Designing a minibinder for a bacterial UspA domain

How do you cover a greasy surface that has charges along its edge? At this site on a bacterial UspA domain-containing protein, a helix and the loop before it expose leucine, valine, methionine, phenylalanine and proline, with acidic and basic side chains close by. A binder has to fit the nonpolar surface while giving any polar group it buries a partner. All the structures and effects we discuss come from computation, and none has been measured at the bench.

Here is the target: MALSKILVAYDGSQAGASALDLAADIAGTNPNVKVDVVNVVAIPMLTDEQLISFASVLELMERDAKELLGKAVDHLDEIGLENEVETFMLNGTDPAIEISKLADQDSYDMVVIGSRGLGGIKGYLGSVGHKLLSICSKPVLVAK

And here is our starting binder, 88 residues long: MSKIDKEQAEAIMDFLASLSEGGGVEVEVDESGDNPSVVIRFPDSGETFFFDIEDNELYFYSDDDDEPTPISPSELGRIVTEIIERAR

Structure prediction before any mutation:
């Protein structure tokens, strides 16, 4: 089986950086492997009143997501990855579904995620990671 | 990680305050000090979480976080989704 594409779900955390490292390690002996990075801007299921407040916050969230993806590319460059890299900023109410759909539709061989969720990293998979492990049809690797 | 200016901090705090409208969670907003903060309490479980903006960075943590670190603003939607799901 020829490995061709790896998708990293990156959230900007230290655990997310470990996911970039793991993907690069897997790809690093095979120059034809593409290492792509995704961030999903989650859109909560909000009431009409909550939506009024949310619109301006969404713009900040999207700018931050673009910056995170740029930092992910910088990180991969710094550790010496010369393989092809593409980044995706997606929006959706369910990040695990969006990541799984991308992995399927664009024929990734695996998805790599970090092991931590909320800001005070606890060694757990985040809620997105837990759901992704349940629904994704591609192999999912958890970097520690 | 993006720094948060005053206008963005106000927008985040206004949005977080609106979460009380959905029920199942109590929200307290404190904008009186130099560092705006929000406390999120789940009355059924007693769980408490905090959003702080300090040095133009956003924090989210629980009672039992000893050394919280900043979070990326892009994570806010995911965190809020989890809060809403727990409030159900």

The binder meets the site mainly through two helices. Its first brings Q8, I12 and F15 against the target's helix, with F15 touching the target's L46, S53 and F54. Its second contributes a stretch from P73 to E82. In each round a script makes a change to the incumbent, the best design so far, and we compare the two. Changes always refer to binder residues.

1. We begin with E82P. The glutamate, in the second helix, forms a hydrogen bond with the target's S127. Predicted binding is essentially unchanged, and the starting design remains the incumbent. Proline finds no lasting partner, while the binder's I84 comes to rest against the target's P44. Either the hydrogen bond is worth little, or the new contact makes up for it.

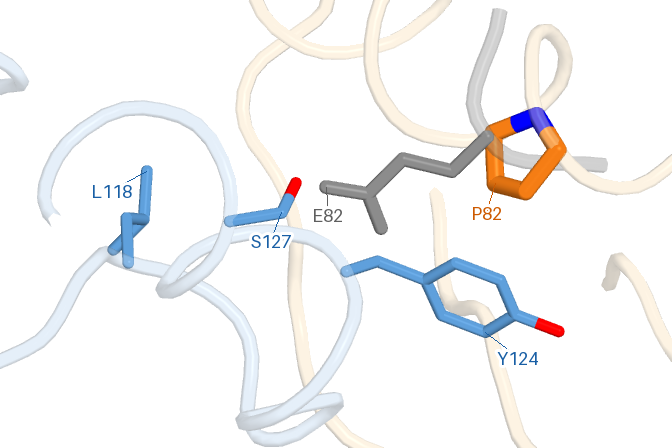
E82P with the target's L118, Y124 and S127; in the close-ups, the old side chain is gray, the new one orange and the target's residues blue. These views use one predicted model apiece and draw its polar contacts as dashes; the description keeps to bonds found in a majority of the models.

2. Next is V80K, in the same helix, where valine lies against the target's P44. The variant is expected to be a far weaker binder, and we discard it. The model cannot place it on the target with confidence, so there are no new contacts to read. Presumably a long, charged lysine is badly suited to a spot where a compact hydrocarbon meets a proline ring.

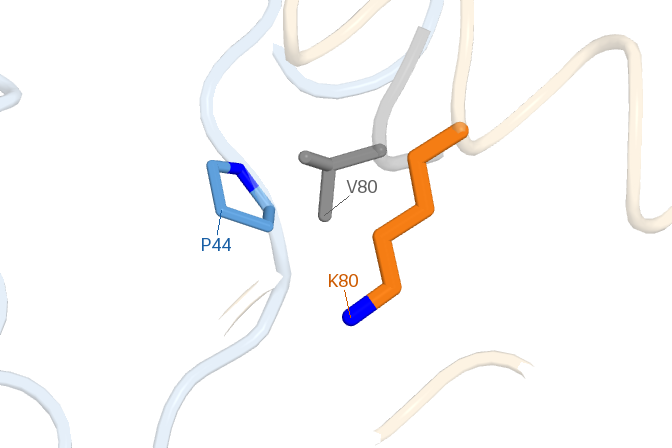
V80K with the target's P44.

3. P73E changes a proline at the start of the second helix that touches the target's L60 and D64. Predicted affinity falls. Glutamate reaches the same residues, but puts its negative charge beside that of D64. The binder's S2 also loses its backbone hydrogen bond to D64, and its I12 leaves the target's V57. Repulsion is the likely cause, perhaps along with the loss of proline's rigidity.

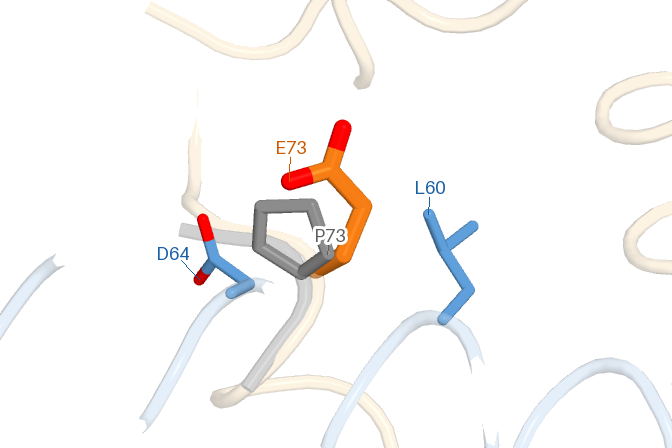
P73E with the target's L60 and D64.

4. Now consider G77L. This glycine in the second helix only grazes the target's A42, P44 and M61. The variant is predicted to bind more weakly. Leucine does reach the target's P44, F54 and M61, but the binder shifts: its Q8 gains hydrogen bonds to the target's S56, while its S2 loses bonds to D64 and E67. The glycine apparently lets the helix sit close, and a side chain displaces it.

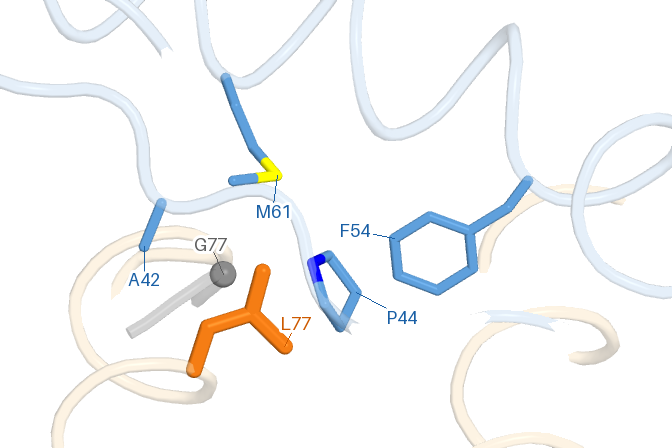
G77L with the target's A42, P44, F54 and M61.

5. With E82D we shorten the acid that hydrogen-bonds to the target's S127. Predicted affinity stays about level, and the incumbent stays too. Aspartate keeps the bond to S127, so the length of this side chain seems to matter little.

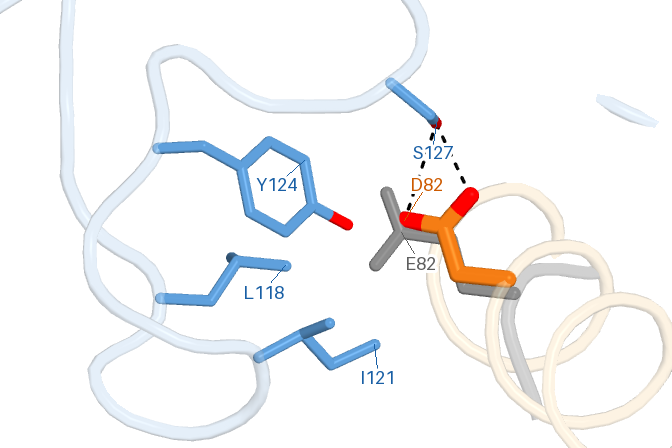
E82D with the target's L118, I121, Y124 and S127.

6. S2G takes us to the binder's N-terminal loop. The serine sits against the target's D64, hydrogen-bonds to D64 and E67, and also holds D64 through its backbone. The variant is predicted to bind about as tightly as the incumbent, which we keep. Glycine retains only the backbone bond. The hydroxyl probably adds little, since water can serve exposed acids just as well.

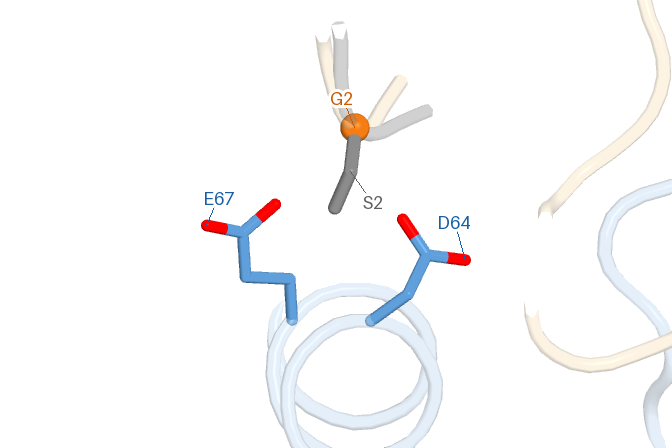
S2G with the target's D64 and E67.

7. In the first helix, I12T replaces an isoleucine that rests against the target's V57 and L60. Predicted binding hardly moves, so the change is not adopted. Threonine merely brushes those residues, and the binder's E82 loses its bond to the target's S127. Close packing at position 12 appears to be dispensable.

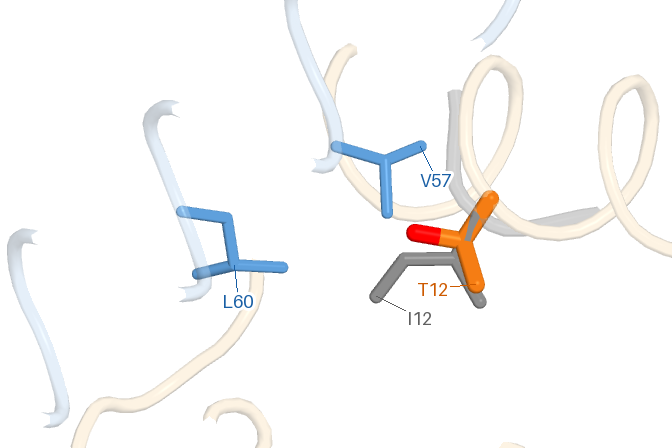
I12T with the target's V57 and L60.

8. I12V trims the same isoleucine, the one against the target's V57 and L60. The variant is expected to be neither a stronger nor a weaker binder, and the incumbent holds. Valine also makes only glancing contact. Elsewhere, the binder's F49 meets the target's Y124, and its F60 and E82 meet L125, with E82 giving up S127. Polar or nonpolar, a smaller branched residue seems acceptable here.

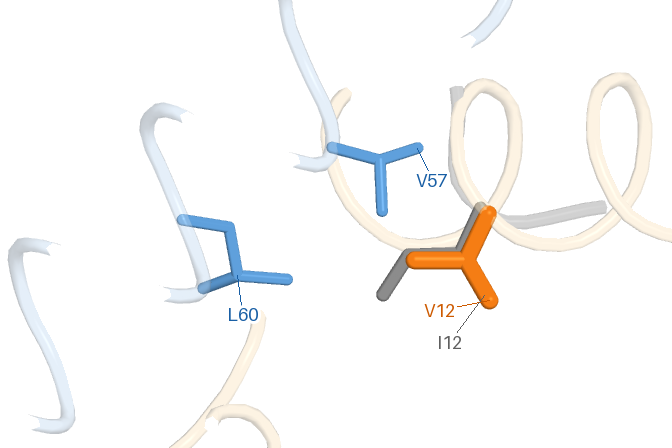
I12V with the target's V57 and L60.

9. G77F puts an aromatic ring on the glycine that lightly skims the target's A42, P44 and M61. Predicted binding is reduced. Phenylalanine contacts the target's P44, F54, V57 and M61, yet the binder moves as it did with leucine, its Q8 gaining S56 while its S2 loses bonds to D64 and E67. Both results suggest that there is too little room here for a large side chain.

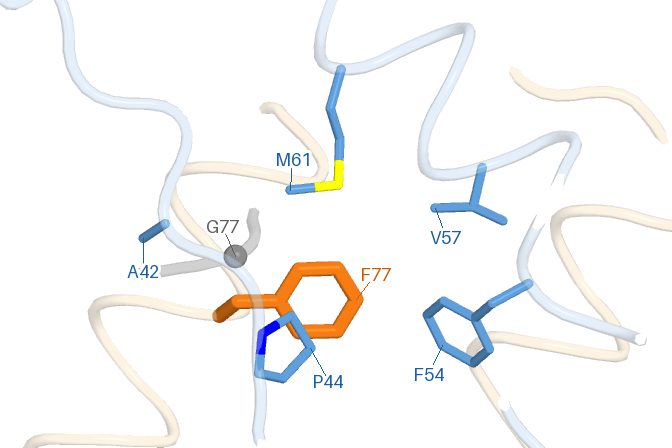
G77F with the target's A42, P44, F54, V57 and M61.

10. E82Q removes the charge from the glutamate bonded to the target's S127. We see no real change in predicted affinity, and we still carry the starting design. Glutamine instead lies against the target's L125 and hydrogen-bonds to the backbone of G126. With proline, aspartate and glutamine all tolerated, position 82 looks like a forgiving edge of the interface.

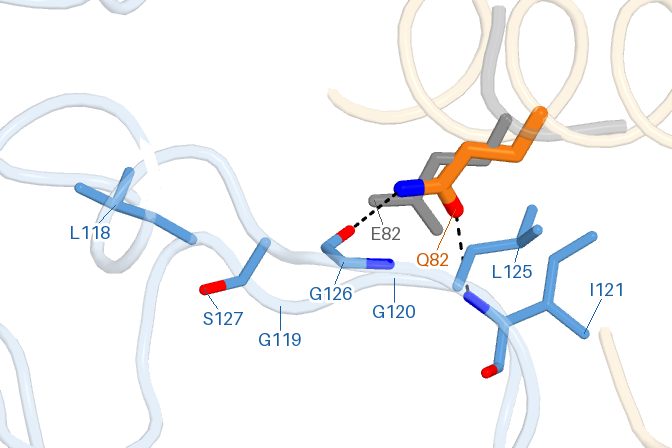
E82Q with the target's L118, G119, G120, I121, L125, G126 and S127.

11. We turn to Q8D, in the first helix, where glutamine touches the target's L60. The variant is predicted to bind more tightly, and it becomes the incumbent. Aspartate keeps the L60 contact and adds a salt bridge to the target's R63, although the binder's I12 slips off V57. The gain probably comes from pairing opposite charges at the rim without giving up the neighbouring leucine.

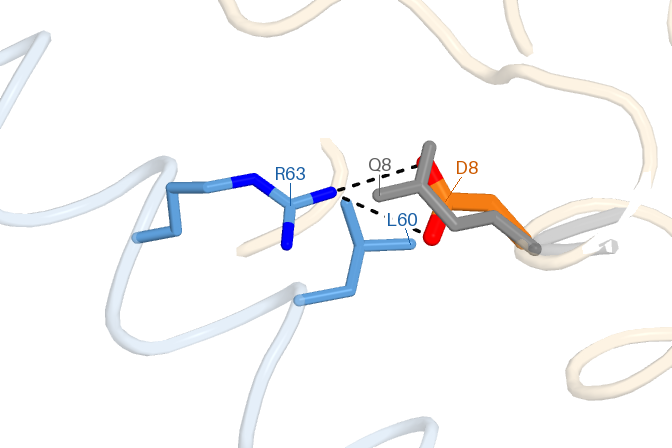
Q8D with the target's L60 and R63.

12. T69V alters a loop threonine that has no consistent contact with the target. Predicted binding is much the same, so the incumbent is still the Q8D design. Valine finds no partner either, and the binder's I4 loses touch with the target's L60. A nonpolar group presumably earns nothing when it has no surface to cover.

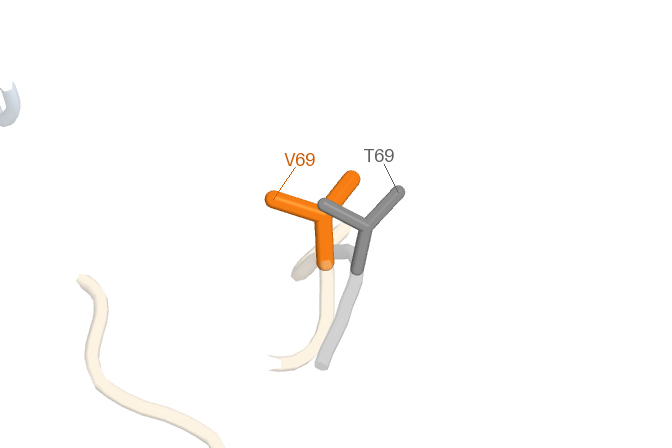
T69V, with no target residue close enough to be drawn.

13. V80L enlarges the valine that lies against the target's P44. This variant is expected to be a weaker binder. Leucine still touches P44, and the binder's E75 even moves away from the like charge of the target's D11, so the contacts do not explain the loss. Taken with the lysine result, it hints that position 80 needs a compact shape as well as nonpolar character.

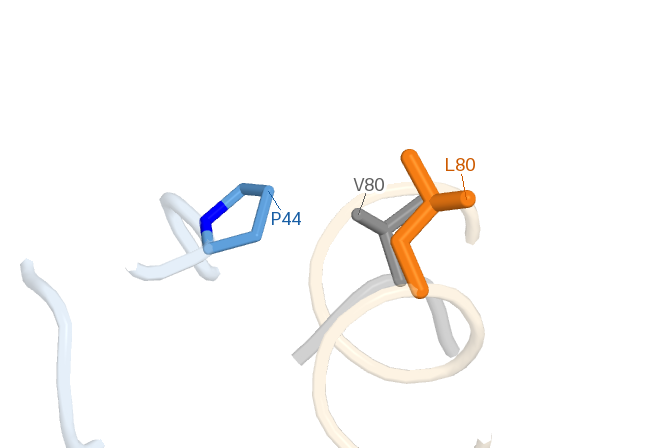
V80L with the target's P44.

14. Next comes S74L, early in the second helix. The serine nestles against the target's D64 and A65, hydrogen-bonding to D64 through both side chain and backbone. Predicted affinity drops. Leucine touches the target's V41, M61, D64 and A65, and other binder residues gain contact with M61 and L125. But position 74 no longer hydrogen-bonds to D64, and the binder's S2 loses its backbone bond there too. Extra nonpolar contact seems poor payment for covering an acid and taking away its partners.

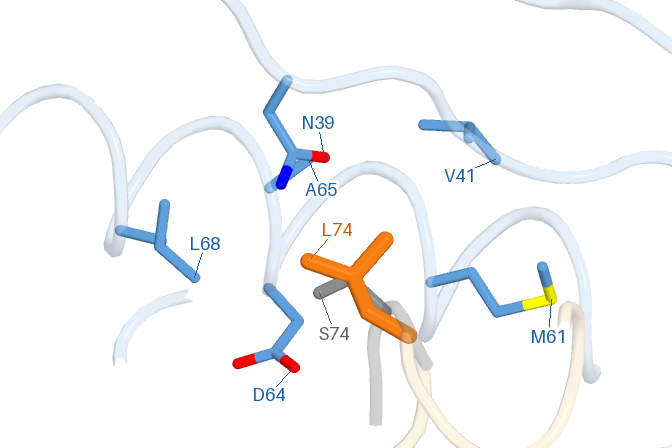
S74L with the target's N39, V41, M61, D64, A65 and L68.

15. S2M returns to the N-terminal serine, which in this incumbent touches the target's D64 and hydrogen-bonds to D64 and E67. Predicted binding is about the same, and we leave the change behind. Methionine stretches along the target's L60, R63 and D64 and keeps the backbone bond to D64. The binder's D65 gains a salt bridge to the target's K122, while its I4 leaves L60. As with glycine, the backbone bond survives, and the side chain appears to matter little.

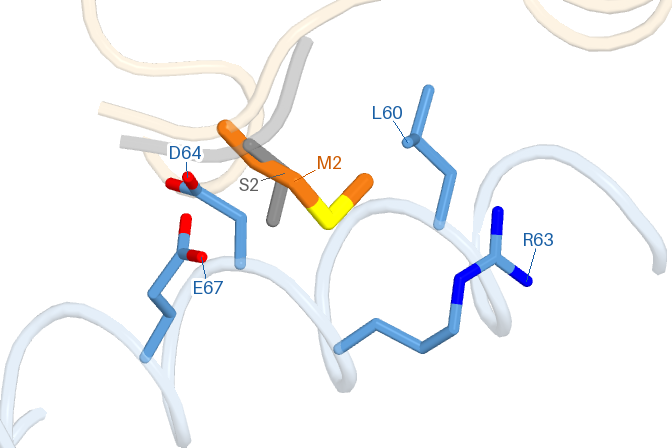
S2M with the target's L60, R63, D64 and E67.

16. L76F replaces a leucine in the second helix that leans on the target's M61. The variant is predicted to bind more weakly. The ring touches the target's V57 instead, and the binder's S74 loses its close fit against D64 and A65. The binder's P73 and I84 pick up the target's M61 and P44, respectively, but the larger, stiffer side chain probably disturbs how the helix is seated.

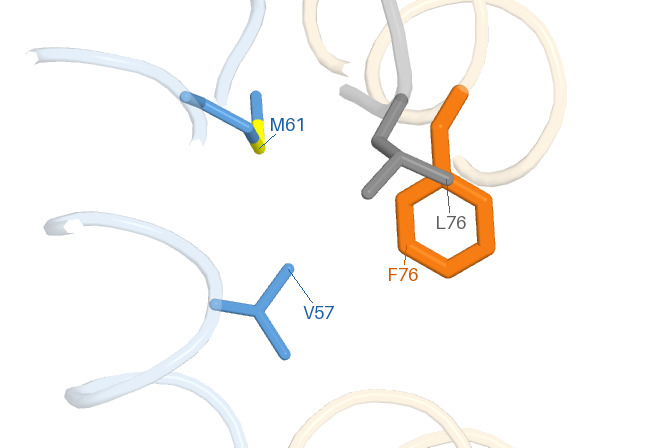
L76F with the target's V57 and M61.

17. R78L changes an arginine in the second helix that touches the target's V128. Predicted affinity rises, and Q8D/R78L becomes the incumbent. Leucine keeps V128 and also reaches the target's A42 and P95, while the binder's S72 gains a hydrogen bond to the target's D64. The arginine had no salt bridge to the target, and these neighbours are nonpolar, so leucine likely fits them better and avoids the cost of burying a charge.

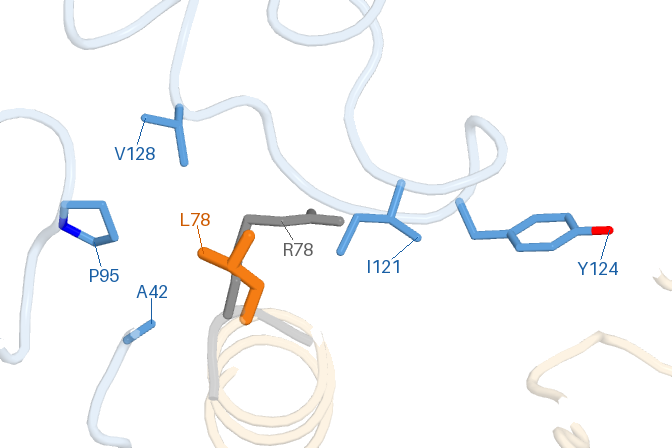
R78L with the target's A42, P95, I121, Y124 and V128.

18. I4E places an acid in the N-terminal loop, where isoleucine touches the target's L60. Predicted binding is reduced. Glutamate forms a salt bridge with the target's R63, but the L60 contact goes, and the binder's S2 loses its hold on the target's D64. The binder's S18 and T69 gain contact with the target's Q50 and K122, respectively. Since the binder's D8 already pairs with R63 in the incumbent, another acid may offer too little to offset the disturbed loop.

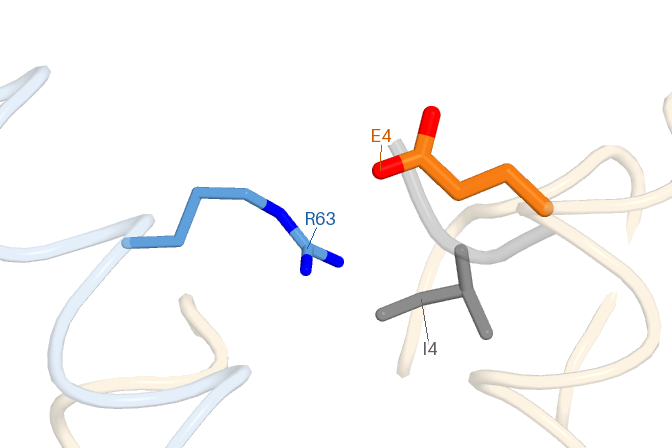
I4E with the target's R63, the old binder laid onto the new pose.

19. T81V swaps a hydroxyl for a methyl in the second helix, at a threonine that just grazes the target's P44. The variant is expected to be a weaker binder, so the incumbent stands. Valine settles against P44, and the binder's D65 gains a salt bridge to the target's K122. Both look favorable, and the contacts leave this outcome unexplained.

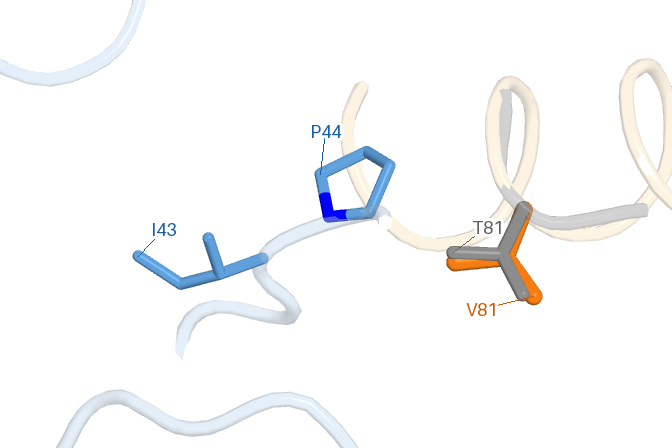
T81V with the target's I43 and P44.

The best design overall is therefore Q8D/R78L. Its interface is modelled with confidence, and it is predicted to bind more tightly than the starting design.

Here is its sequence: MSKIDKEDAEAIMDFLASLSEGGGVEVEVDESGDNPSVVIRFPDSGETFFFDIEDNELYFYSDDDDEPTPISPSELGLIVTEIIERAR

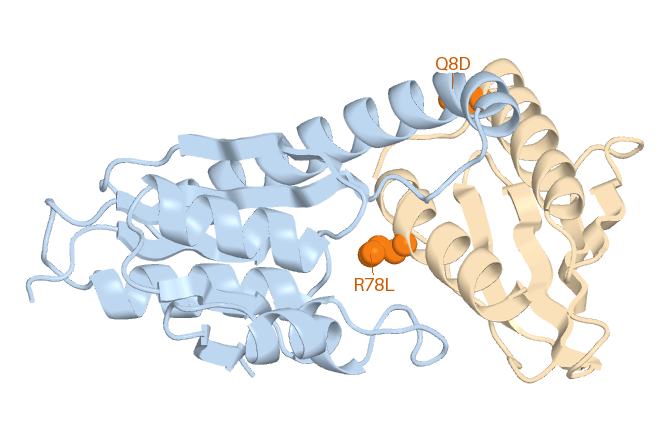
The final complex, with the target pale blue, the binder pale orange and the side chains that differ from the start as orange spheres.

So what does this target want? The predictions favor a closely fitted second helix on the binder: leucine at 76 against the target's M61, leucine at 78 among A42, P95 and V128, and compact valine at 80 against P44. They favor glycine over bulky residues at 77, and threonine over valine at 81. In the first helix, the binder's F15 covers the target's L46, S53, F54 and V57, though no round tests its importance.

Around the polar rim, the predictions favor a short acid at binder position 8 for the target's R63, with isoleucine at 4 against L60. The target's D64 is best served by proline at 73 and a small hydrogen-bonding serine at 74. The binder's backbone bond from position 2 to D64 also looks worth preserving, since several variants with lower predicted affinity lose it. Side chains at binder positions 2, 12, 69 and 82 tolerate the replacements tried.

The predictions argue against an acid beside the target's D64, a charge against its P44, and added bulk at binder positions 74, 76, 77 and 80. Here, a new contact tends to help only when the binder can make it without losing its existing fit.